# Fitting a Nanobody to a Putative Pre-16S rRNA Nuclease

An asparagine on a strand of the target is the most distinctive residue of this site. Its amide side chain can both donate and accept hydrogen bonds, so a binder can engage it with backbone as well as with side chains. Nearby helices offer a different chemistry: a nonpolar surface rich in leucine and isoleucine, bordered by glutamine and glutamate. The target is a putative pre-16S rRNA nuclease from Bacteroides thetaiotaomicron, and the binder is a nanobody of 118 residues.

Target sequence: MSRIVAIDYGRKRTGIAVSDTLQLIANGLTTVPTHELLNFIGGYVAKEPVERIIIGLPKQMNNEASENMKNIEPFVRSLKKRFPELPVEYVDERFTSVLAHRTMLEAGLKKKDRQNKALVDEISATIILQTYLESKRF

Starting nanobody: QVQLQESGGGLVQAGGSLRLSCTTSGFTSRLPYYSWFRQAPGEEREFVGRINGIFNKERYADSVKGRFTISRDNAKNTFYLQMNSLKTEDTAVYYCAAASIFEIQYYWGQGTQVTVSS

The two are predicted to dock like this:
Amino acid sequence: MSRIVAIDYGRKRTGIAVSDTLQLIANGLTTVPTHELLNFIGGYVAKEPVERIIIGLPKQMNNEASENMKNIEPFVRSLKKRFPELPVEYVDERFTSVLAHRTMLEAGLKKKDRQNKALVDEISATIILQTYLESKRF
Amino acid sequence: QVQLQESGGGLVQAGGSLRLSCTTSGFTSRLPYYSWFRQAPGEEREFVGRINGIFNKERYADSVKGRFTISRDNAKNTFYLQMNSLKTEDTAVYYCAAASIFEIQYYWGQGTQVTVSS
């Protein structure tokens, strides 16, 4: 069993979270400019044992969610081409905003921290990952 | 400085119960993961259970499911391991551990001995 990487893909910024090697906890790793995402993931996977990448599905079908999906598909194709043995899975993020709010409160984040876009992106990726980890049987 | 301190260990007869405590200090409220591990002599440290404070979800090793329960009291900066129906194979040094959502690492306590006699 090794790490799982979660991606909260955005047009300009992408939040990234990783699990421990026992897949018990999820941690925010970083937020990167989206145009750097493939290189960042490539560097991380080369250094750390990663068994799976998960990507949050866009929220309900609207113009913004539909446009994100158009950008996500080419990224996933490039990732699979570079790492053909690395599974990539989409996961539902419809409840991410409620859990993100709770996570920020549990982490002790104040109002000013919640306005930090890069930190919020990290926490969103963490919630995507934690939701995935909690759905697995131990 | 970040510190975890276990207490409540001791000698108990098989079939009995024991409650371990882990008091945390030097942390912010950013530590939603609270865990217990144990190590018997000559063995590697093994996972016992974890509570995820964000989802209020618990996860246990198969060997302790139904017998052990993790809980927490944020007002006291303490979390607990309630151990019921103890068996001699539960004899070990018990360690509490905590982790944040911002750092991929565990913070460890010093350990407390639990000995279950037949």

Positions count from 1 along these sequences, not by Kabat or IMGT, which makes the target's asparagine Asn27. All structures here are predicted, and designs are ranked by a computational score, not by experiment. Each trial edits the best design so far and is compared with it. The starting nanobody has no confident pose on the target.

## 1. S29Y and I104V

In the binder's CDR1, the small Ser29 becomes a tyrosine. In CDR3, Ile104 becomes a valine, keeping its branched shape but losing a carbon.

A confident pose appears. Tyr29 packs on the target's Ala107 and Leu109, where a helix gives way to a loop, and Val104 rests against the target's Asn27. An aromatic ring can cover nonpolar surface that serine cannot reach, although this trial alone cannot divide the credit. The design ranked better and became the running best.

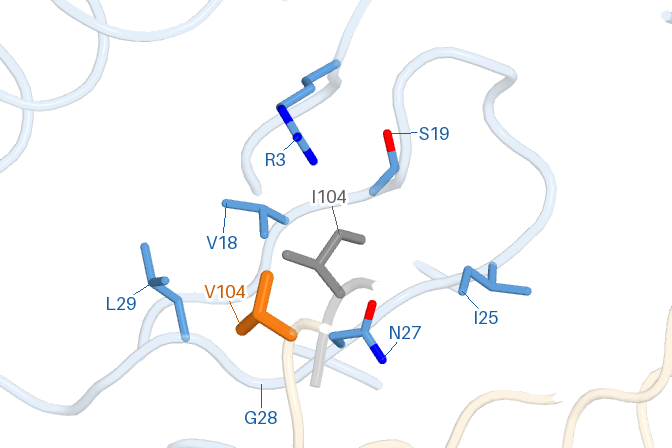
The I104V edit among nearby target residues; in all close-ups, the old side chain is gray, the new one orange and the target's residues blue. In every panel, a dashed line is a polar contact in that particular model; some don't hold up in repeat predictions, and the text doesn't count them.

## 2. K57Y and R59Y

Two basic residues of CDR2 become tyrosines. Before the edit, Lys57 packs on the target's Glu134, while Arg59 forms a salt bridge with that glutamate, hydrogen-bonds to the backbone of target Leu133 and packs on target Phe138.

The variant had no confident pose and ranked far worse. An acidic residue at the C-terminal end of a helix is a natural partner for flexible, positive side chains, and neutral rings probably suit it less well.

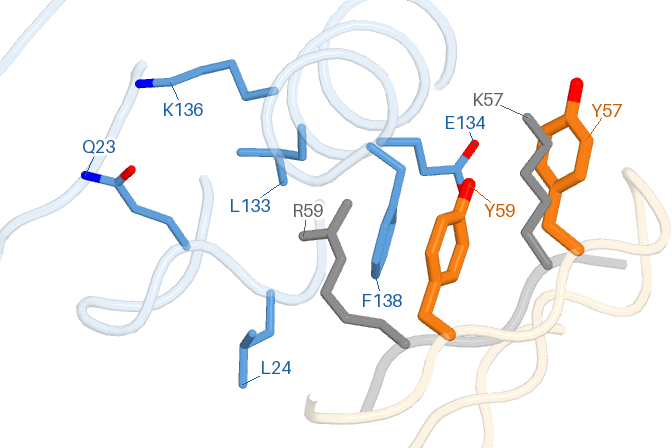
R59Y and K57Y, with the target's Gln23, Leu24, Leu133, Glu134, Lys136 and Phe138.

## 3. Y29S

The binder's Tyr29, which lies on the target's Ala107 and Leu109, returns to serine. Val104 stays.

The confident pose disappeared, and the design ranked far worse. This reversion separates the edits of trial 1: the tyrosine matters, presumably through its packing, and the valine is not sufficient by itself. Whether the valine adds anything remains open.

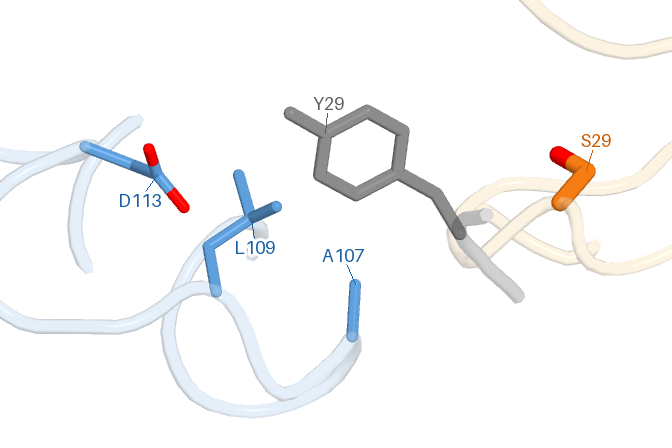
Y29S beside the target's Ala107, Leu109 and Asp113.

## 4. I54Q and V104T

Two nonpolar binder residues become polar. Ile54 in CDR2 packs on the target's helical residues Thr103 and Ile127, and Val104 packs on target Asn27.

Gln54 keeps the packing on Thr103 and adds a hydrogen bond to it, but leaves Ile127. Thr104 only grazes the target's Asn27, Gly28 and Leu29. Among other shifts, binder Phe55 loses touch with target Thr131. The design probably ranked worse. A polar group gives up water to enter an interface, so a new hydrogen bond may not compensate for lost packing.

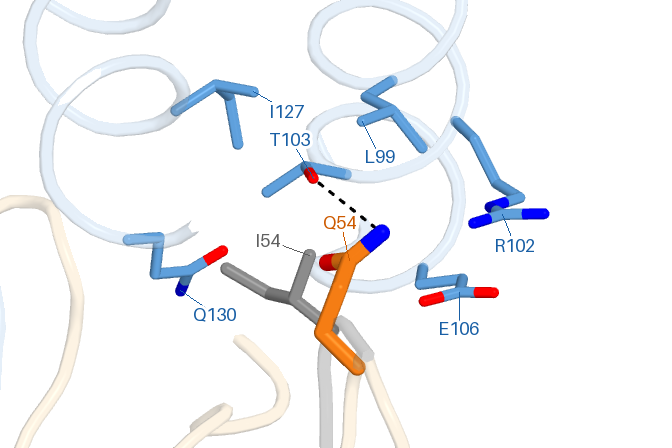
I54Q, with the target's Leu99, Arg102, Thr103, Glu106, Ile127 and Gln130.

## 5. Y29R and I101W

The binder's Tyr29 becomes arginine, and Ile101 in CDR3 becomes tryptophan. Ile101 links two parts of the target: its backbone hydrogen-bonds to the backbone of Gly28 in the strand, while its side chain packs on Thr103 and Thr126 in the helices.

No confident pose was found, and the design ranked worse. Tryptophan may be too bulky to let the backbones pair. However, removing Tyr29 was enough to lose the pose in trial 3, so we cannot assign this result to position 101.

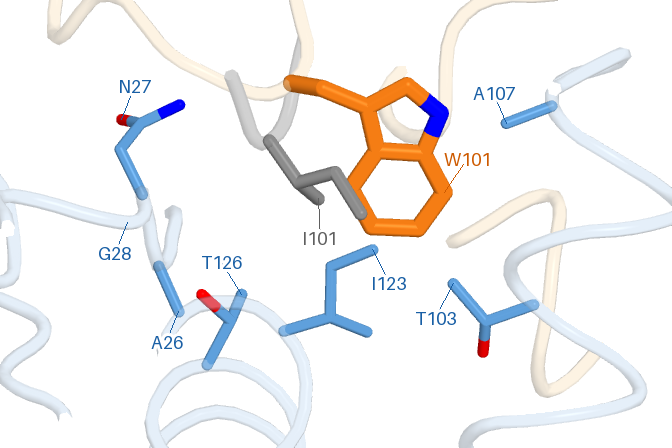
I101W, with the target's Ala26, Asn27, Gly28, Thr103, Ala107, Ile123 and Thr126.

## 6. R59V and E103Q

The binder's Arg59 becomes a short, nonpolar valine. Glu103 in CDR3, whose backbone hydrogen-bonds to the target's Asn27, becomes the neutral glutamine.

This design ranked worse, with no confident pose. Valine cannot reproduce arginine's salt bridge or side-chain hydrogen bonding, whereas glutamine retains the backbone that position 103 uses. Chemistry therefore points to position 59, though the edits were not separated.

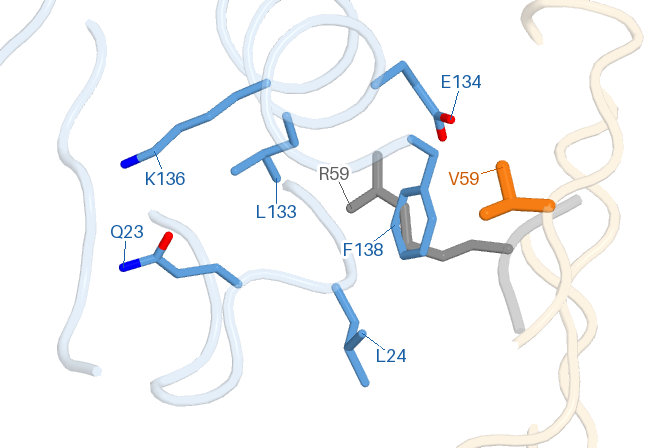
R59V, with the target's Gln23, Leu24, Leu133, Glu134, Lys136 and Phe138.

## 7. S100T

Ser100 in CDR3 also hydrogen-bonds through its backbone to the target's Asn27. Threonine keeps the hydroxyl and adds a methyl group.

Thr100 makes the same backbone bond. The design ranked slightly better and became the new best. The contacts do not explain the gain; one possibility is that a beta-branched residue steadies the loop.

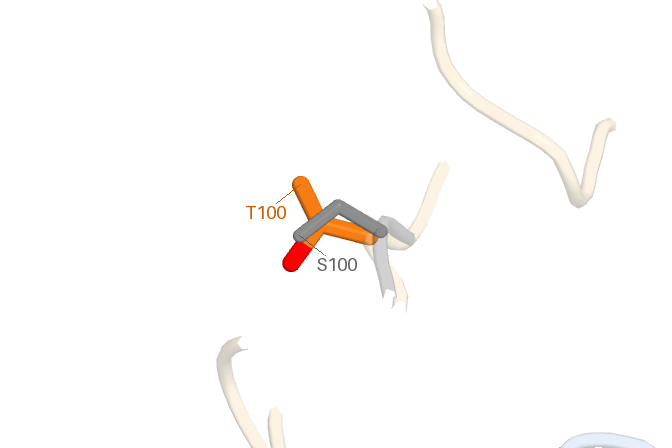
S100T, with no target residue close enough to be drawn.

## 8. L31P and A99S

Leu31 in CDR1, which has no steady contact with the target, becomes proline. Ala99 in CDR3, which barely reaches the target's Ile25, gains a hydroxyl as serine.

Ser99 hydrogen-bonds to target Asn27, while Pro31 still makes no steady contact. Elsewhere, binder Arg59 gains a bond to the backbone of target Lys136, and binder Lys57 leaves target Glu134. The design ranked far better and took the lead. Serine offers the asparagine a partner with little added bulk, and proline may restrict CDR1 to a useful shape. Either or both could be responsible.

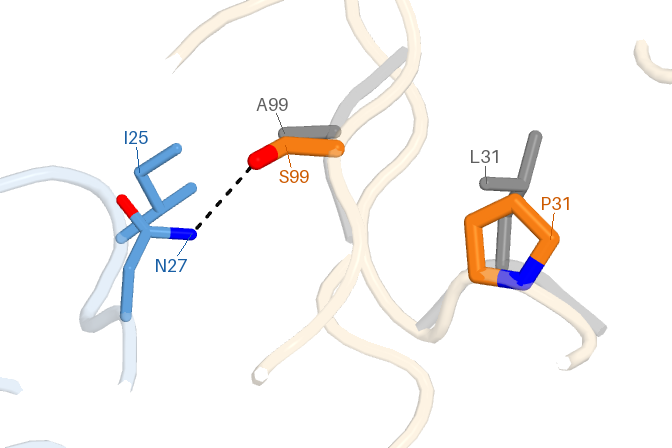
A99S and L31P, with the target's Ile25 and Asn27.

## 9. G53V and Q105R

Two marginal binder residues grow larger. Gly53 in CDR2 only brushes the target's Glu106, and Gln105 in CDR3 only brushes its Asn27.

Val53 now packs on Glu106, while Arg105 remains at the fringe. Binder Ile54 also picks up Glu106 but loses target Ile127, and binder Asn52 gains a hydrogen bond to target Gln130. The design ranked about the same and was not kept. Added contact need not improve a design, particularly when a neighbor gives up nonpolar packing.

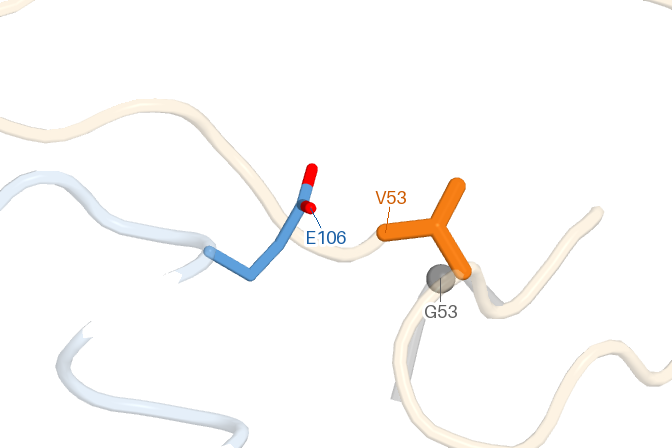
G53V beside the target's Glu106.

## 10. R59Q and I101N

The binder's Arg59 now bonds to the target backbone at Leu133 and Lys136 and packs on Phe138. Binder Ile101 pairs with target Gly28 and packs on Ile123 and Thr126. Both receive neutral amide side chains.

The design lost its confident pose and ranked far worse. Glutamine can donate hydrogen bonds but lacks arginine's reach and charge. Asparagine is close to isoleucine in size but is a poor match for a largely nonpolar surface. Both explanations are plausible.

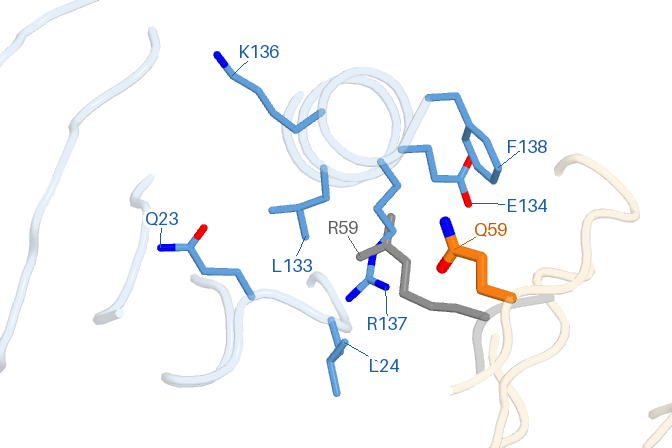
R59Q, with the target's Gln23, Leu24, Leu133, Glu134, Lys136, Arg137 and Phe138.

## 11. N52L and E103Q

Asn52 in CDR2 packs on the target's Gln130 and hydrogen-bonds to its Glu134. It becomes leucine, similar in shape but nonpolar, while binder Glu103 again becomes glutamine.

Leu52 packs on both residues without the hydrogen bond, and Gln103 keeps the backbone bond to target Asn27. Binder Arg30 gains a salt bridge to target Glu106, but the binder's Tyr33, Ile54 and Phe55 each lose some packing, and its Arg59 sits near the like-charged target Arg137. The design ranked far worse. Covering polar groups with hydrocarbon is a likely cost, although the lost charge at position 103 may also matter.

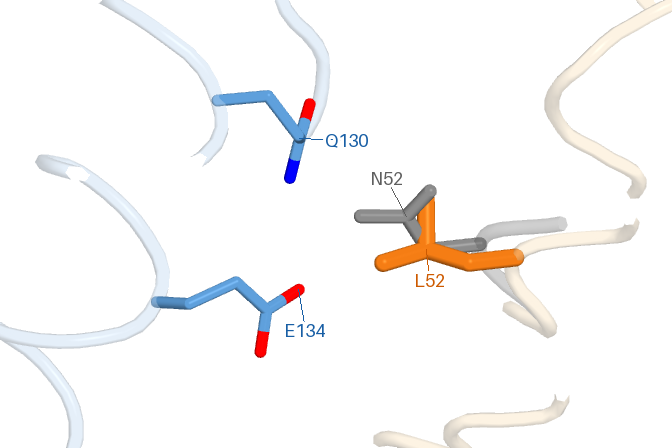
N52L, with the target's Gln130 and Glu134.

## 12. F102W and Y106K

Two CDR3 aromatics change. Phe102 sits against the target's Leu109, Leu119 and Ile123, while Tyr106 packs on target Ile25 and hydrogen-bonds to target Asp20.

The variant ranked far worse and could not be placed confidently. A hydrophobic cluster that fits phenylalanine may have no room for tryptophan. Lysine could in principle pair with Asp20, but it offers no flat ring to cover Ile25.

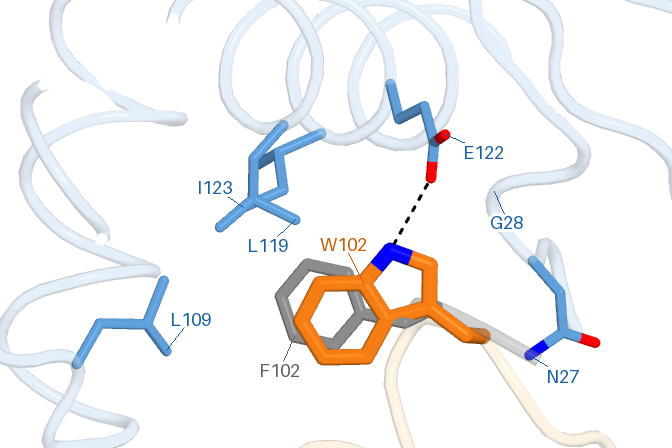
F102W, with the target's Asn27, Gly28, Leu109, Leu119, Glu122 and Ile123.

## 13. N56D

Asn56 in CDR2 makes no steady target contact. Aspartate preserves its size and adds a negative charge.

Asp56 barely touches target Arg102 and forms no salt bridge. Binder Arg59 moves its hydrogen bonding from the backbone of target Leu133 and Lys136 to that of Arg137, bringing like charges close. The ranking was about the same, so the best stood. Opposite charges that meet only loosely, probably screened by water, seem to add little.

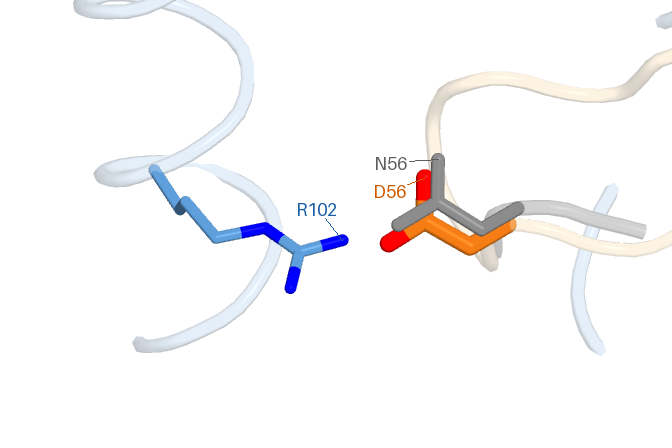
N56D beside the target's Arg102.

## 14. R30T and Y33I

In CDR1, Arg30 hydrogen-bonds to the target backbone at Glu106 and Ala107 and packs on the latter. Tyr33 packs on the target's Ile25, Ala26 and Gln130, with hydrogen bonds to the Ala26 backbone and to Gln130. Both become shorter, beta-branched residues.

No confident pose remained, and the design ranked far worse. Tyrosine spans strand and helix using its ring and hydroxyl, and isoleucine has neither. That is a reasonable explanation, but Thr30 may share the cost.

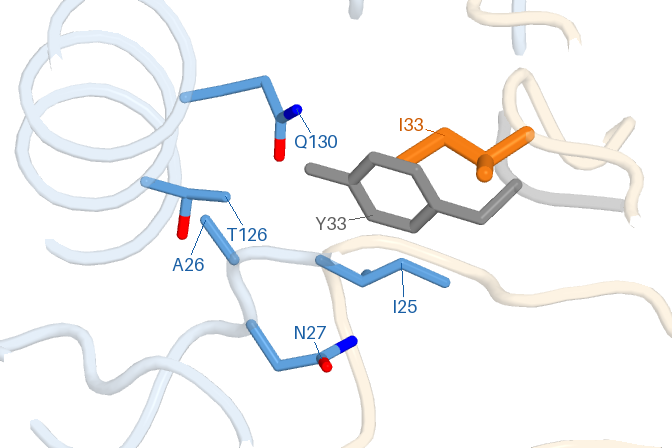
Y33I, with the target's Ile25, Ala26, Asn27, Thr126 and Gln130.

## 15. R59W and E103N

The binder's Arg59, at the target's C-terminal end, becomes tryptophan. Binder Glu103, beside target Asn27, becomes asparagine.

The design ranked far worse, without a confident pose. Tyrosine, valine, glutamine and tryptophan at position 59 have now all accompanied loss of the pose. This fits a preference for a long, positive side chain, with the caution that each came with a second edit.

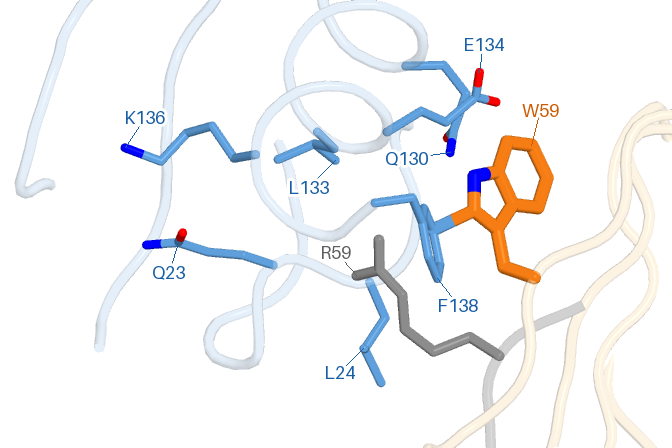
R59W, with the target's Gln23, Leu24, Gln130, Leu133, Glu134, Lys136 and Phe138.

## 16. R30N and F55W

The binder's Arg30 becomes asparagine. Phe55 in CDR2, which lies across the target's Leu99, Gln130, Thr131 and Glu134, becomes tryptophan.

Asn30 preserves the contacts with target Glu106 and Ala107, so these do not require arginine. Trp55 keeps Leu99 and Gln130 but trades Thr131 and Glu134 for Ile127. Binder Ile54 leaves Ile127 for the target's Arg102 and Glu106, and binder Tyr29 loses a hydrogen bond to target Asp113. The design ranked worse. The larger ring may displace its neighbor, or Asn30 may subtly alter CDR1.

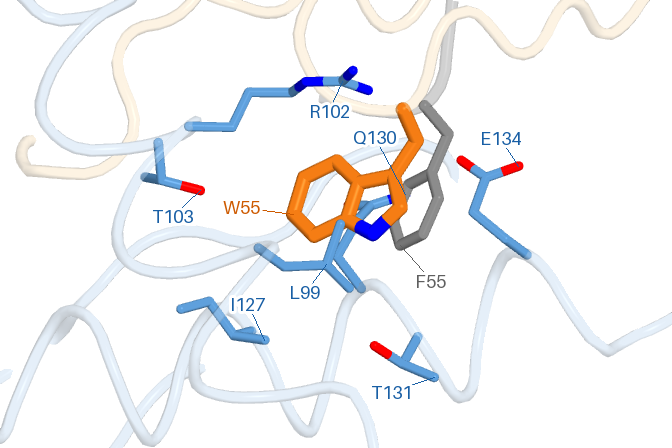
F55W, with the target's Leu99, Arg102, Thr103, Ile127, Gln130, Thr131 and Glu134.

## 17. Y33V and Y106S

The binder's Tyr33 and Tyr106 both pack on the target's Ile25 and make hydrogen bonds nearby. They shrink to valine and serine.

This design had no confident pose and ranked far worse. Valine retains some nonpolar character and serine a hydroxyl, but neither has tyrosine's reach. With trials 12 and 14, this suggests that the surface around Ile25 favors rings with polar tips.

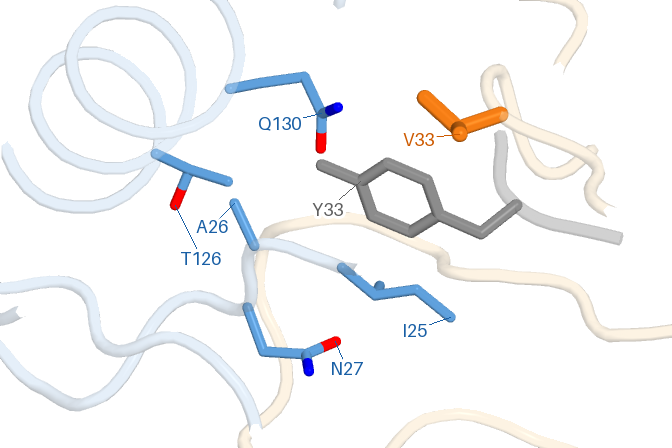
Y33V, with the target's Ile25, Ala26, Asn27, Thr126 and Gln130.

## 18. P32N and Q105K

Pro32 in CDR1, without a steady target contact, becomes asparagine. Gln105 in CDR3, barely touching target Asn27, becomes lysine.

Asn32 hydrogen-bonds to target Asn27, while Lys105 only grazes target Ile25. Binder Asn52 exchanges packing on target Gln130 for a hydrogen bond, binder Val104 reaches target Asp20, and binder Arg50 leaves target Leu24. The design ranked better and became the best. The new partner for Asn27 is an appealing explanation, though lysine's contribution was not tested separately.

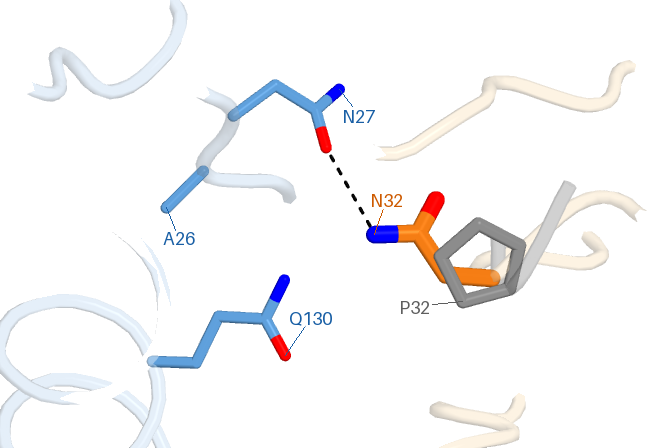
P32N, with the target's Ala26, Asn27 and Gln130.

## What this target wants

The design from trial 18 is the overall best. It carries S29Y, L31P, P32N, A99S, S100T, I104V and Q105K, has a confident predicted interface and ranked far better than the start.

Final nanobody: QVQLQESGGGLVQAGGSLRLSCTTSGFTYRPNYYSWFRQAPGEEREFVGRINGIFNKERYADSVKGRFTISRDNAKNTFYLQMNSLKTEDTAVYYCAASTIFEVKYYWGQGTQVTVSS

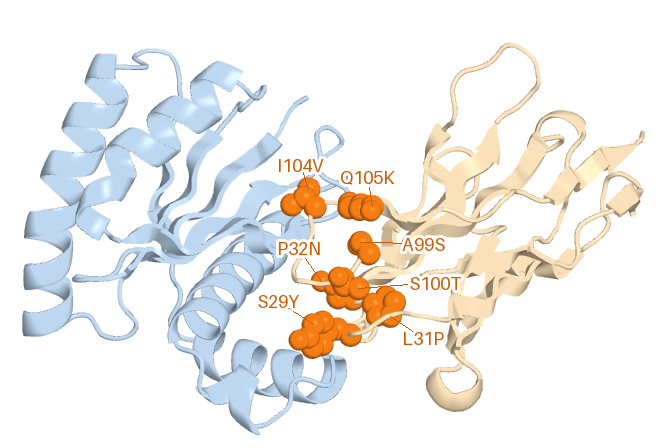
The final complex, with the target pale blue, the binder pale orange and side chains that differ from the start as orange spheres.

The predictions favor hydrogen-bond partners around the target's Asn27. The binder supplies Asn32 and the backbones of Thr100 and Glu103, with Val104 packed alongside and Ile101 paired with target Gly28. Ser99's earlier bond is not among the final contacts.

Around this polar center, they favor well-fitted packing. Binder Tyr29, the best-supported single choice, covers target Ala107 and Leu109 and bonds to Asp113, while binder Arg30 holds the adjacent backbone. The binder's Ile54, Phe55, Ile101 and Phe102 present nonpolar side chains to the helices. Its Tyr33 and Tyr106 cover target Ile25, and framework Phe47 rests on target Leu24.

Near the target's Glu134, they favor donors and positive charge: the binder's Arg50 forms a salt bridge, Asn52 hydrogen-bonds and Lys57 packs. Binder Arg59 is absent from the final contacts, yet every design replacing it ranked lower. Binder positions 53, 56 and 105 appear more tolerant.

The evidence on what to avoid comes mostly from paired edits. Within that limit, the predictions disfavor removing the binder's interface tyrosines, making its nonpolar packing residues polar, enlarging positions 55, 101 or 102 to tryptophan, and taking donors or positive charge away from the target's Glu134.